Mutating an antibody Fv against a ribonuclease inhibitor-like protein

The target is Ribonuclease inhibitor-like, from Carassius auratus: MNNNNLQDSGVKLLCTGLENINCKLEILSLKNNCITEGGCHVLAAALNSNPSNLTELDLSENKLGNPGMKIISTLFENVQCRLEKLNLKNNCITEGGCHVLAAALNSNPSNLTELDMSENKLGNPGMKIILTLFENVQCRLEKLKVSE

The starting Fv, numbered sequentially along each chain, is: VH: QVQLQESGPGLVKPSETLSLTCTVSGGSVTDLLKLWGWIRQPPGKGLEWIGSIDNRGNTFYNPSLKSRVTISVDTSKNQFSLKMNSMTAADTAVYYCARLSVDILNKERPQISINIRYWGQGTLVTVSS VL: QSALTQPPSVSGAPGQRVAISCTGSSANIGGGEEVHWYQQLPRTAPKLLIYGNDSRRSGVPDRFSGSQSGTSASLVITGLQPEDEADYFCQSNEVLSHDVVFGTGTKVTVL

This is the structural model for those sequences.
């Protein structure tokens, strides 16, 4: 589902399909689909209804913003979340989004090992917050892309 | 957005020292996971990395140039600088300052990846009598 | 330390596909170091196109793509346009020192 211009309404239709099947999807890519905060609500609800299979989520090159980042971060509050790789490249995320993501990952055990936040304007304060993830024994992060 | 501007002389006599300064705006020389670097290009030829400096003052130099190169940072002016001793005609080139970005590929080995996100406009330095 | 090897020039007509190789060794690309690509238009500074082997910088057209295999990397331009006429450089790092290493450069000519 890359580069398909799905927008938030298209995400809703896809998520209805994900919820209604015995889905074993391990990798979901929604790269470059004009997804905003609204799409994040629908996506998070769908993924939380069937959380134990997904290990990789690519949301790169969308328009999540810090509000969308807050919603996506709730995936890590689900103890059944098995996400290992998260791509948030170029999503209009700033320092506020870093605070929310770091709070979720620092407070909850996770399997996340790879995070791509490149092409976001995190700033030095945002970068500092994300780097604390390497110091937390509950966080398994090993690979971090933050080139902006 | 980050902007870089080189300043310094365009003409240097043989055996003298080149001194260039890069002024940074839209970012800080103290930013995390950034390197501040110098790259040169002789007319009509390829790119050569000279060296870089990180936010803690650690320097990294091209081994072929290391004996003649000093890179420093002035945090109060948000600038970094290049000195290159014993200039010869072979050192005639366009000199670029640059901001390099660091990605972490493996925290434990460690392994990093360095790319060059922002370049200055470049300044031609000619070494001539 | 050795430069990465690129062909000196490649050419194509508008709309065609061109590929630029970048050959290193086990001391850099073959040791797992990523490859980045730069475009240099005449009389301008280079600009980053592709980083991390295959990631396009924001604003770079889809017709530019990168790949890496073994000790080599490739930049492919599809749908070649007149404005793509430029010099192209690959760049990587030495495994142990992290020294920045550039390719020898490739001039792309649009016929």
């Amino acid at each position: 589902m890359n580069n398909n211009n799905l927008q938030d309404s298209g995400v809703k239709l896809l998520c209805t399909g994900l919820e209604n099947i015995n889905c074993k999807l391990e990798i979901l890519s929604l790269k470059n689909n004009c997804i905003t905060e609204g799409g994040c609500h629908v996506l998070a609800a769908a993924l939380n209804s069937n959380p134990s299979n997904l290990t990789e989520l690519d949301l790169s090159e969308n328009k999540l913003g810090n509000p969308g980042m807050k919603i996506i971060s709730t995936l890590f509050e689900n103890v059944q979340c098995r996400l290992e790789k998260l791509n948030l490249k170029n999503n209009c995320i700033t320092e506020g989004g870093c605070h929310v993501l770091a709070a979720a990952l620092n407070s909850n055990p996770s399997n996340l090992t790879e995070l791509d936040m490149s092409e976001n304007k995190l700033g030095n304060p945002g970068m500092k917050i994300i780097l604390t993830l390497f110091e937390n024994v509950q966080c398994r992060l090993e690979k971090l892309k933050v080139s902006e | 957005q980050v902007q870089l501007q080189e300043s310094g002389p365009g003409l240097v006599k043989p055996s003298e020292t080149l001194s260039l300064t890069c002024t940074v705006s839209g970012g800080s020389v103290t930013d995390l996971l950034k390197l501040w670097g110098w790259i040169r290009q002789p007319p009509g030829k390829g790119l050569e990395w000279i060296g870089s400096i990180d936010n803690r003052g650690n320097t990294f130099y091209n081994p072929s140039l290391k004996s003649r190169v000093t890179i420093s940072v002035d945090t109060s002016k948000n600038q970094f600088s290049l000195k290159m001793n014993s200039m010869t005609a072979a050192d005639t080139a366009v000199y670029y300052c640059a901001r390099l970005s660091v990605d972490i590929l493996n925290k434990e080995r460690p392994q990093i990846s360095i790319n060059i996100r922002y370049w200055g406009q470049g300044t031609l330095v000619t070494v001539s009598s | 330390q050795s430069a990465l090897t690129q062909p000196p020039s490649v050419s194509g007509a508008p709309g065609q596909r061109v590929a630029i190789s970048c050959t290193g060794s086990s001391a850099n690309i073959g040791g797992g170091e990523e490859v980045h690509w730069y475009q240099q238009l005449p009389r301008t500074a280079p600009k980053l196109l592709i980083y991390g082997n295959d990631s396009r910088r924001s604003g770079v057209p889809d017709r530019f793509s990168g790949s890496q295999s073994g000790t080599s990397a490739s930049l492919v331009i599809t749908g070649l346009q007149p404005e793509d006429e430029a010099d192209y450089f690959c760049q990587s790092n030495e495994v142990l020192s992290h020294d920045v290493v550039f390719g020898t450069g490739t001039k792309v000519t649009v016929l």

All structures and binding outcomes here are computed predictions, not measurements.

What does VH S101Q do in CDR-H3? It brings a large predicted loss. VH Ser101 rests against target Ser147, and the mutant cannot be placed reliably on the target. Glutamine may be too long for this spot.

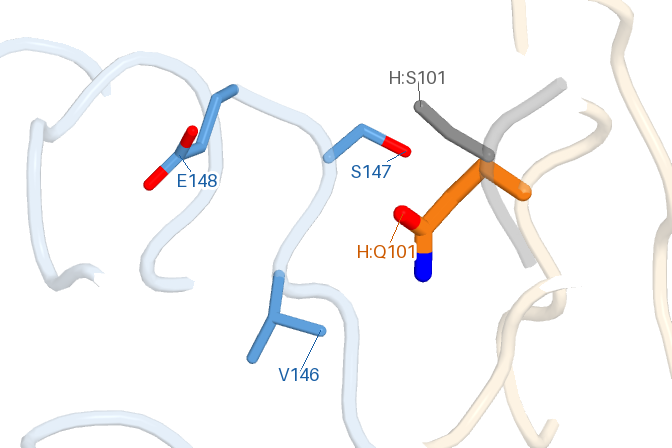
VH S101Q is shown by target Val146, Ser147 and Glu148, with the old side chain gray, the new one orange and target residues blue. In every panel, a dashed line is a polar contact in that particular model; the discussion ignores those that don't recur across predictions.

How does VH K34R, in CDR-H1, fare? The prediction is essentially unchanged. Where lysine grazes target Met127, arginine lies against it and hydrogen-bonds to the target Val146 backbone. VH Leu32 loses its own contact with Met127, which may cancel the benefit.

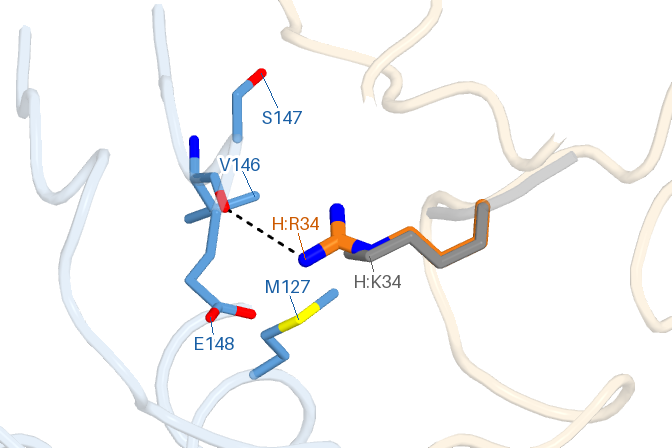
VH K34R is shown with target Met127, Val146 and Glu148.

What follows from VH I116F/R117D in CDR-H3? The pair is computed to be unfavorable. VH Arg117 forms a salt bridge with target Glu119 and contacts target Ser147 and Glu148, whereas aspartate only brushes Glu148. New contacts elsewhere, including a hydrogen bond from VL Arg57 to that glutamate's backbone, do not compensate. The nearby acids may repel aspartate, but I116F could also contribute, although neither residue there steadily touches the target.

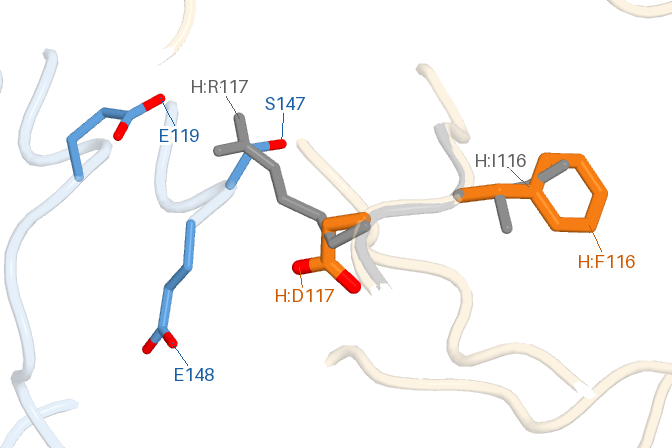
VH I116F/R117D appears with target Glu119, Ser147 and Glu148.

What happens with VH T30P/VL Y51G? A large loss is predicted, with no dependable binding pose. VH Thr30 in CDR-H1 hardly reaches target Asn124, while the framework residue VL Tyr51 packs against and hydrogen-bonds to target Ser118 and Glu119. Removing the tyrosine is a plausible cause, though proline could also distort its loop.

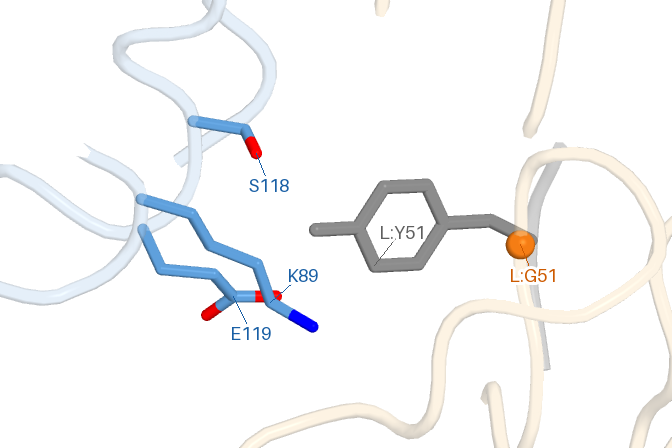
VL Y51G is laid onto the earlier design's pose, by target Lys89, Ser118 and Glu119.

How does VH R117S compare with the starting design? It gives a predicted gain and becomes the best design so far. Serine gives up the salt bridge to target Glu119, and VH Leu32, Leu33 and Arg99 also shed contacts. In CDR-L2, however, VL Arg57 now hydrogen-bonds to the target Glu148 backbone, and the VL Ser58 backbone to target Glu119. A small, neutral residue may let this loop approach without adding aspartate's charge.

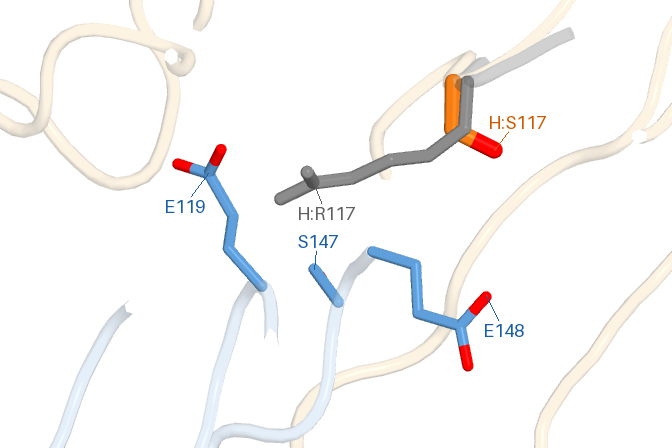
VH R117S is drawn with target Glu119, Ser147 and Glu148.

With R117S kept, what does VH N106R do? This CDR-H3 mutation is computed to be unfavorable. Both asparagine and arginine only skim target Glu142, so the contacts do not explain the result.

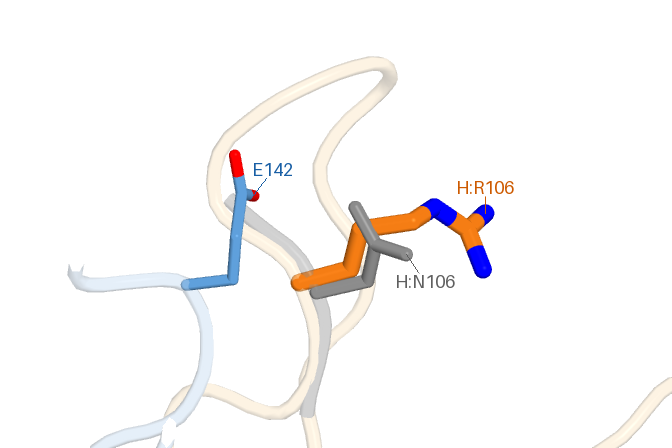
VH N106R is shown with target Glu142.

What about VH S117K? The result is a predicted loss. Lysine hydrogen-bonds to the target Glu148 backbone, but VL Arg57 loses its bond there, and VH Lys107 stops packing against target Glu142. Like arginine, lysine may be long enough to hinder the approach of VL.

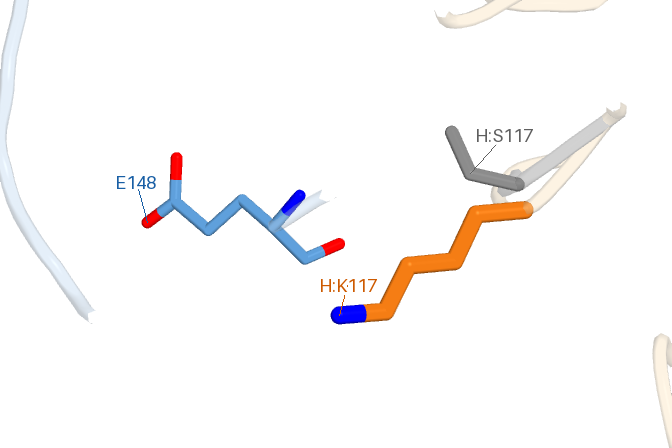
VH S117K appears beside target Glu148.

How does VL S58M, in CDR-L2, turn out? It is computed to be about neutral and is not kept. The hydrogen bond to target Glu119 survives, presumably because it uses the binder's backbone. VH Leu32 and Leu33 regain contacts with target Asn124 and Leu131, to no clear benefit.

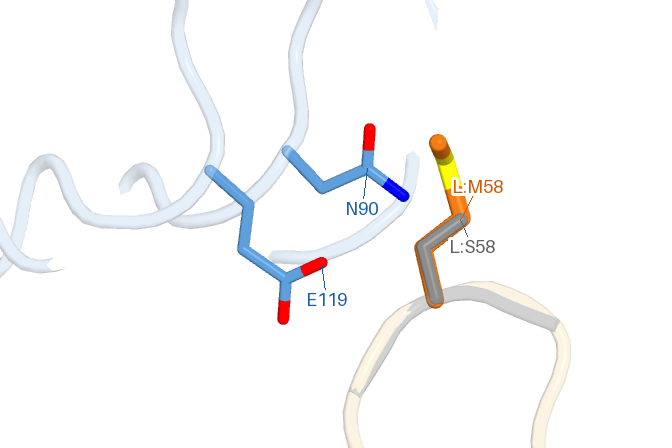
VL S58M is drawn with target Asn90 and Glu119.

What does VH K34R do in the presence of R117S? It is computed to be favorable and joins the best design so far. Lysine makes only glancing contacts, while arginine hydrogen-bonds to the target Val146 backbone and now forms a salt bridge with target Glu148, although VL Tyr51 loses its bond to target Ser118. Removing VH Arg117 may have freed Glu148 for this pairing. A mutation's value can depend on the residues around it.

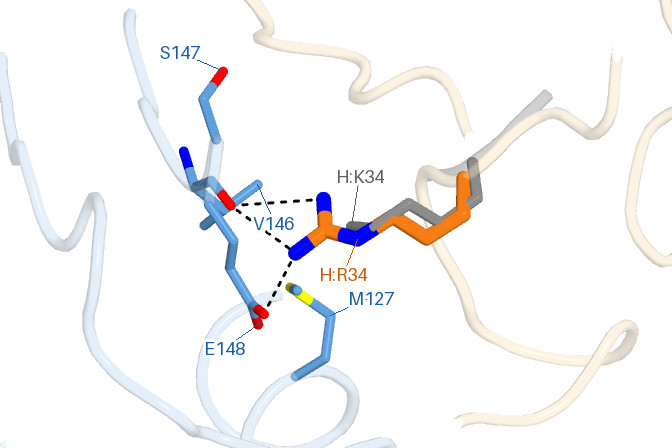
VH K34R appears with target Met127, Val146, Ser147 and Glu148.

What comes of reversing two charges with VH R34E/K107D? The predicted loss is large, and the mutant's pose is uncertain. Glutamate cannot replace the salt bridge to target Glu148. VH Lys107, in CDR-H3, lies against target Phe134 and Glu142 and hydrogen-bonds to their backbones. Each new acid would face a target glutamate, so either could be responsible.

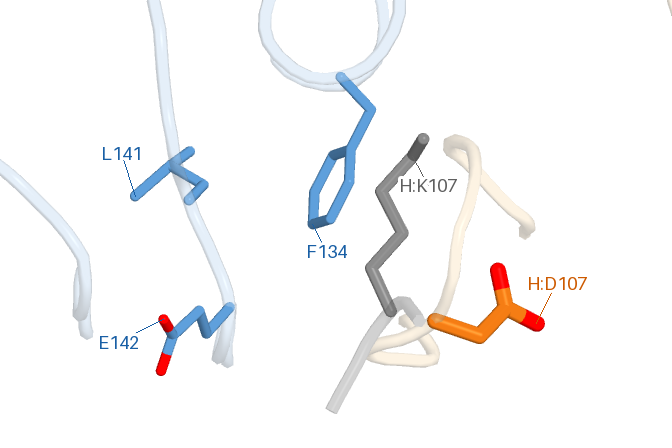
VH K107D is shown with target Phe134, Leu141 and Glu142.

How does VH S101L/V102I fare in CDR-H3? It is computed to be strongly unfavorable, and no reliable complex emerges. VH Ser101 sits against target Ser147, while VH Val102 scarcely meets target Val146. Together with S101Q, this suggests little room at VH position 101, though V102I is not tested alone.

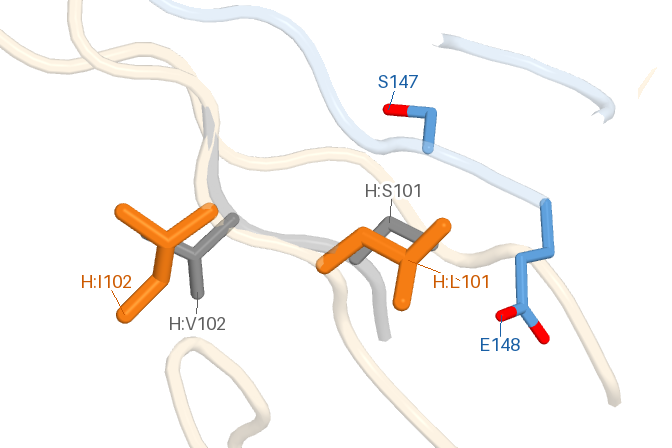
VH S101L/V102I is drawn with target Ser147 and Glu148.

What is the effect of VH D103Y/VL R57N? The mutant shows a large predicted loss and cannot be positioned with confidence. VH Asp103 in CDR-H3 contacts target Lys145 and hydrogen-bonds to the backbone of target Val146 and Ser147 and to the latter's side chain. Tyrosine probably cannot reproduce that network, and asparagine may be too short to keep VL Arg57's bond to target Glu148. Their shares cannot be separated.

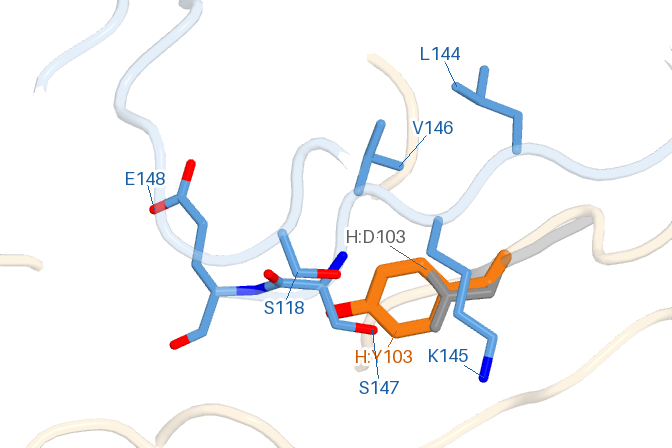
VH D103Y is laid onto the earlier design's pose, by target Ser118 and Leu144 through Glu148.

Where does VH E108R/Q111L, also in CDR-H3, lead? It yields a predicted gain, and both mutations enter the best design so far. VH Glu108 sits near the like-charged target Glu142, whereas arginine packs against it and forms a salt bridge. Turning repulsion into attraction is a likely explanation. VH position 111 makes no lasting target contact in either form, but an indirect contribution remains possible.

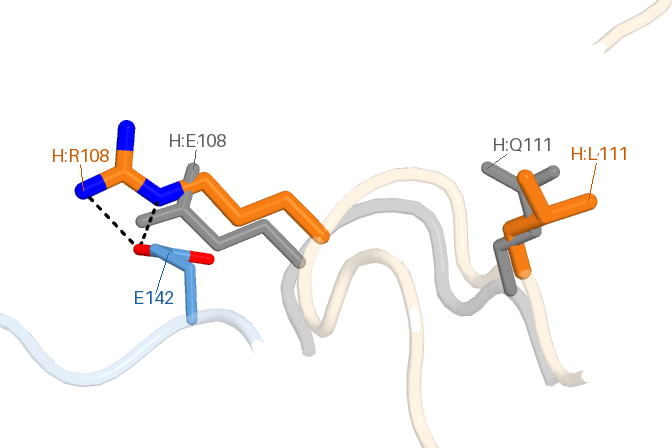
VH E108R/Q111L appears with target Glu142.

What does VH I104K do in the same loop? It is computed to be highly unfavorable. Isoleucine nestles against target Phe134 and pairs backbone to backbone with target Leu144. Lysine does neither, lying against target Lys145 instead. VH Leu105 takes over the phenylalanine contact, but VH Leu33, Arg34 and Ser101 lose contacts with target Val146 or Ser147. A hydrophobic anchor here seems to hold the loop in place.

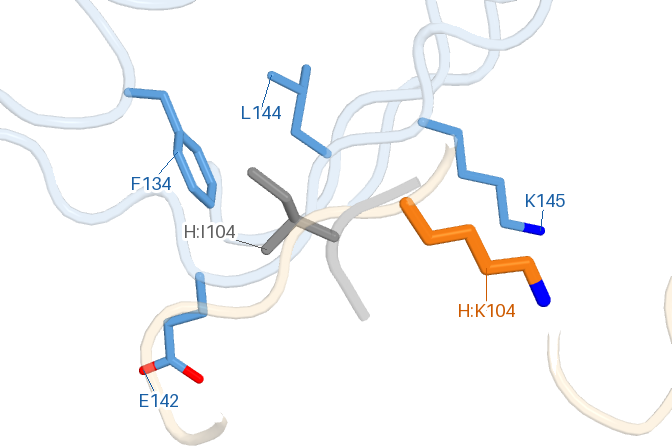
VH I104K is shown with target Phe134, Glu142, Leu144 and Lys145.

How does VL Y51W/S58G compare? It produces a large predicted loss. Tryptophan keeps the hydrogen bond to target Glu119 but trades packing on that residue for target Lys89, and glycine loses the backbone bond to Glu119. The bulkier ring, a more flexible CDR-L2, or both may be the cause.

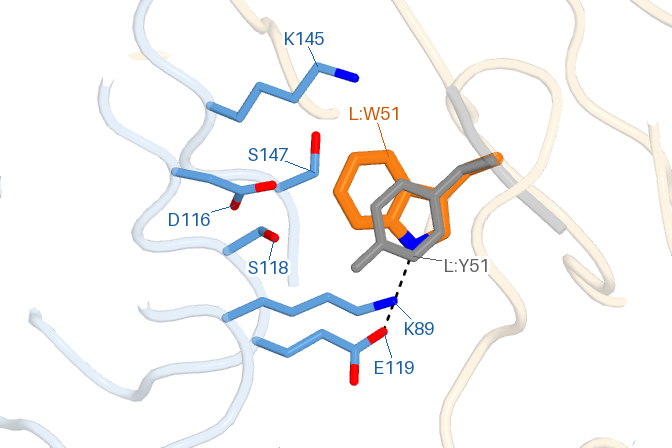
VL Y51W is drawn with target Lys89, Ser118, Glu119 and Ser147.

The best design overall carries VH K34R/E108R/Q111L/R117S and shows a large predicted gain over the start, with a confidently modelled interface: VH: QVQLQESGPGLVKPSETLSLTCTVSGGSVTDLLRLWGWIRQPPGKGLEWIGSIDNRGNTFYNPSLKSRVTISVDTSKNQFSLKMNSMTAADTAVYYCARLSVDILNKRRPLISINISYWGQGTLVTVSS VL: QSALTQPPSVSGAPGQRVAISCTGSSANIGGGEEVHWYQQLPRTAPKLLIYGNDSRRSGVPDRFSGSQSGTSASLVITGLQPEDEADYFCQSNEVLSHDVVFGTGTKVTVL

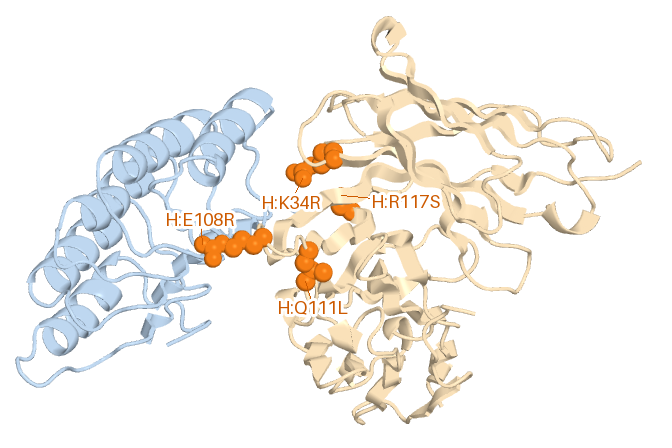
The final complex has the target in pale blue and the binder in pale orange, with side chains that differ from the start as orange spheres.

The predictions favor a binder that grips the target from Glu142 to Glu148, mainly through CDR-H3. That means a small residue at VH 101, a hydrogen-bonding aspartate at VH 103, and a hydrophobic side chain at VH 104 against target Phe134. They favor positive charge facing the glutamates at either end: VH Arg34 and Arg99 at target Glu148 and, judging from paired mutations, VH Lys107 and Arg108 at target Glu142. On the flanks, VH Leu32 covers target Met127, Lys128 and Leu131 on a helix, VL Glu34 pairs with target Lys145, and VL Tyr51 and the VL Ser58 backbone hold target Glu119.

At VH 117, small, neutral serine is preferred to long basic residues, even at the cost of a salt bridge. The predictions also argue against bulk at VH 101 and lysine at VH 104 and, less certainly, against acids facing the target's glutamates and replacing VL Tyr51.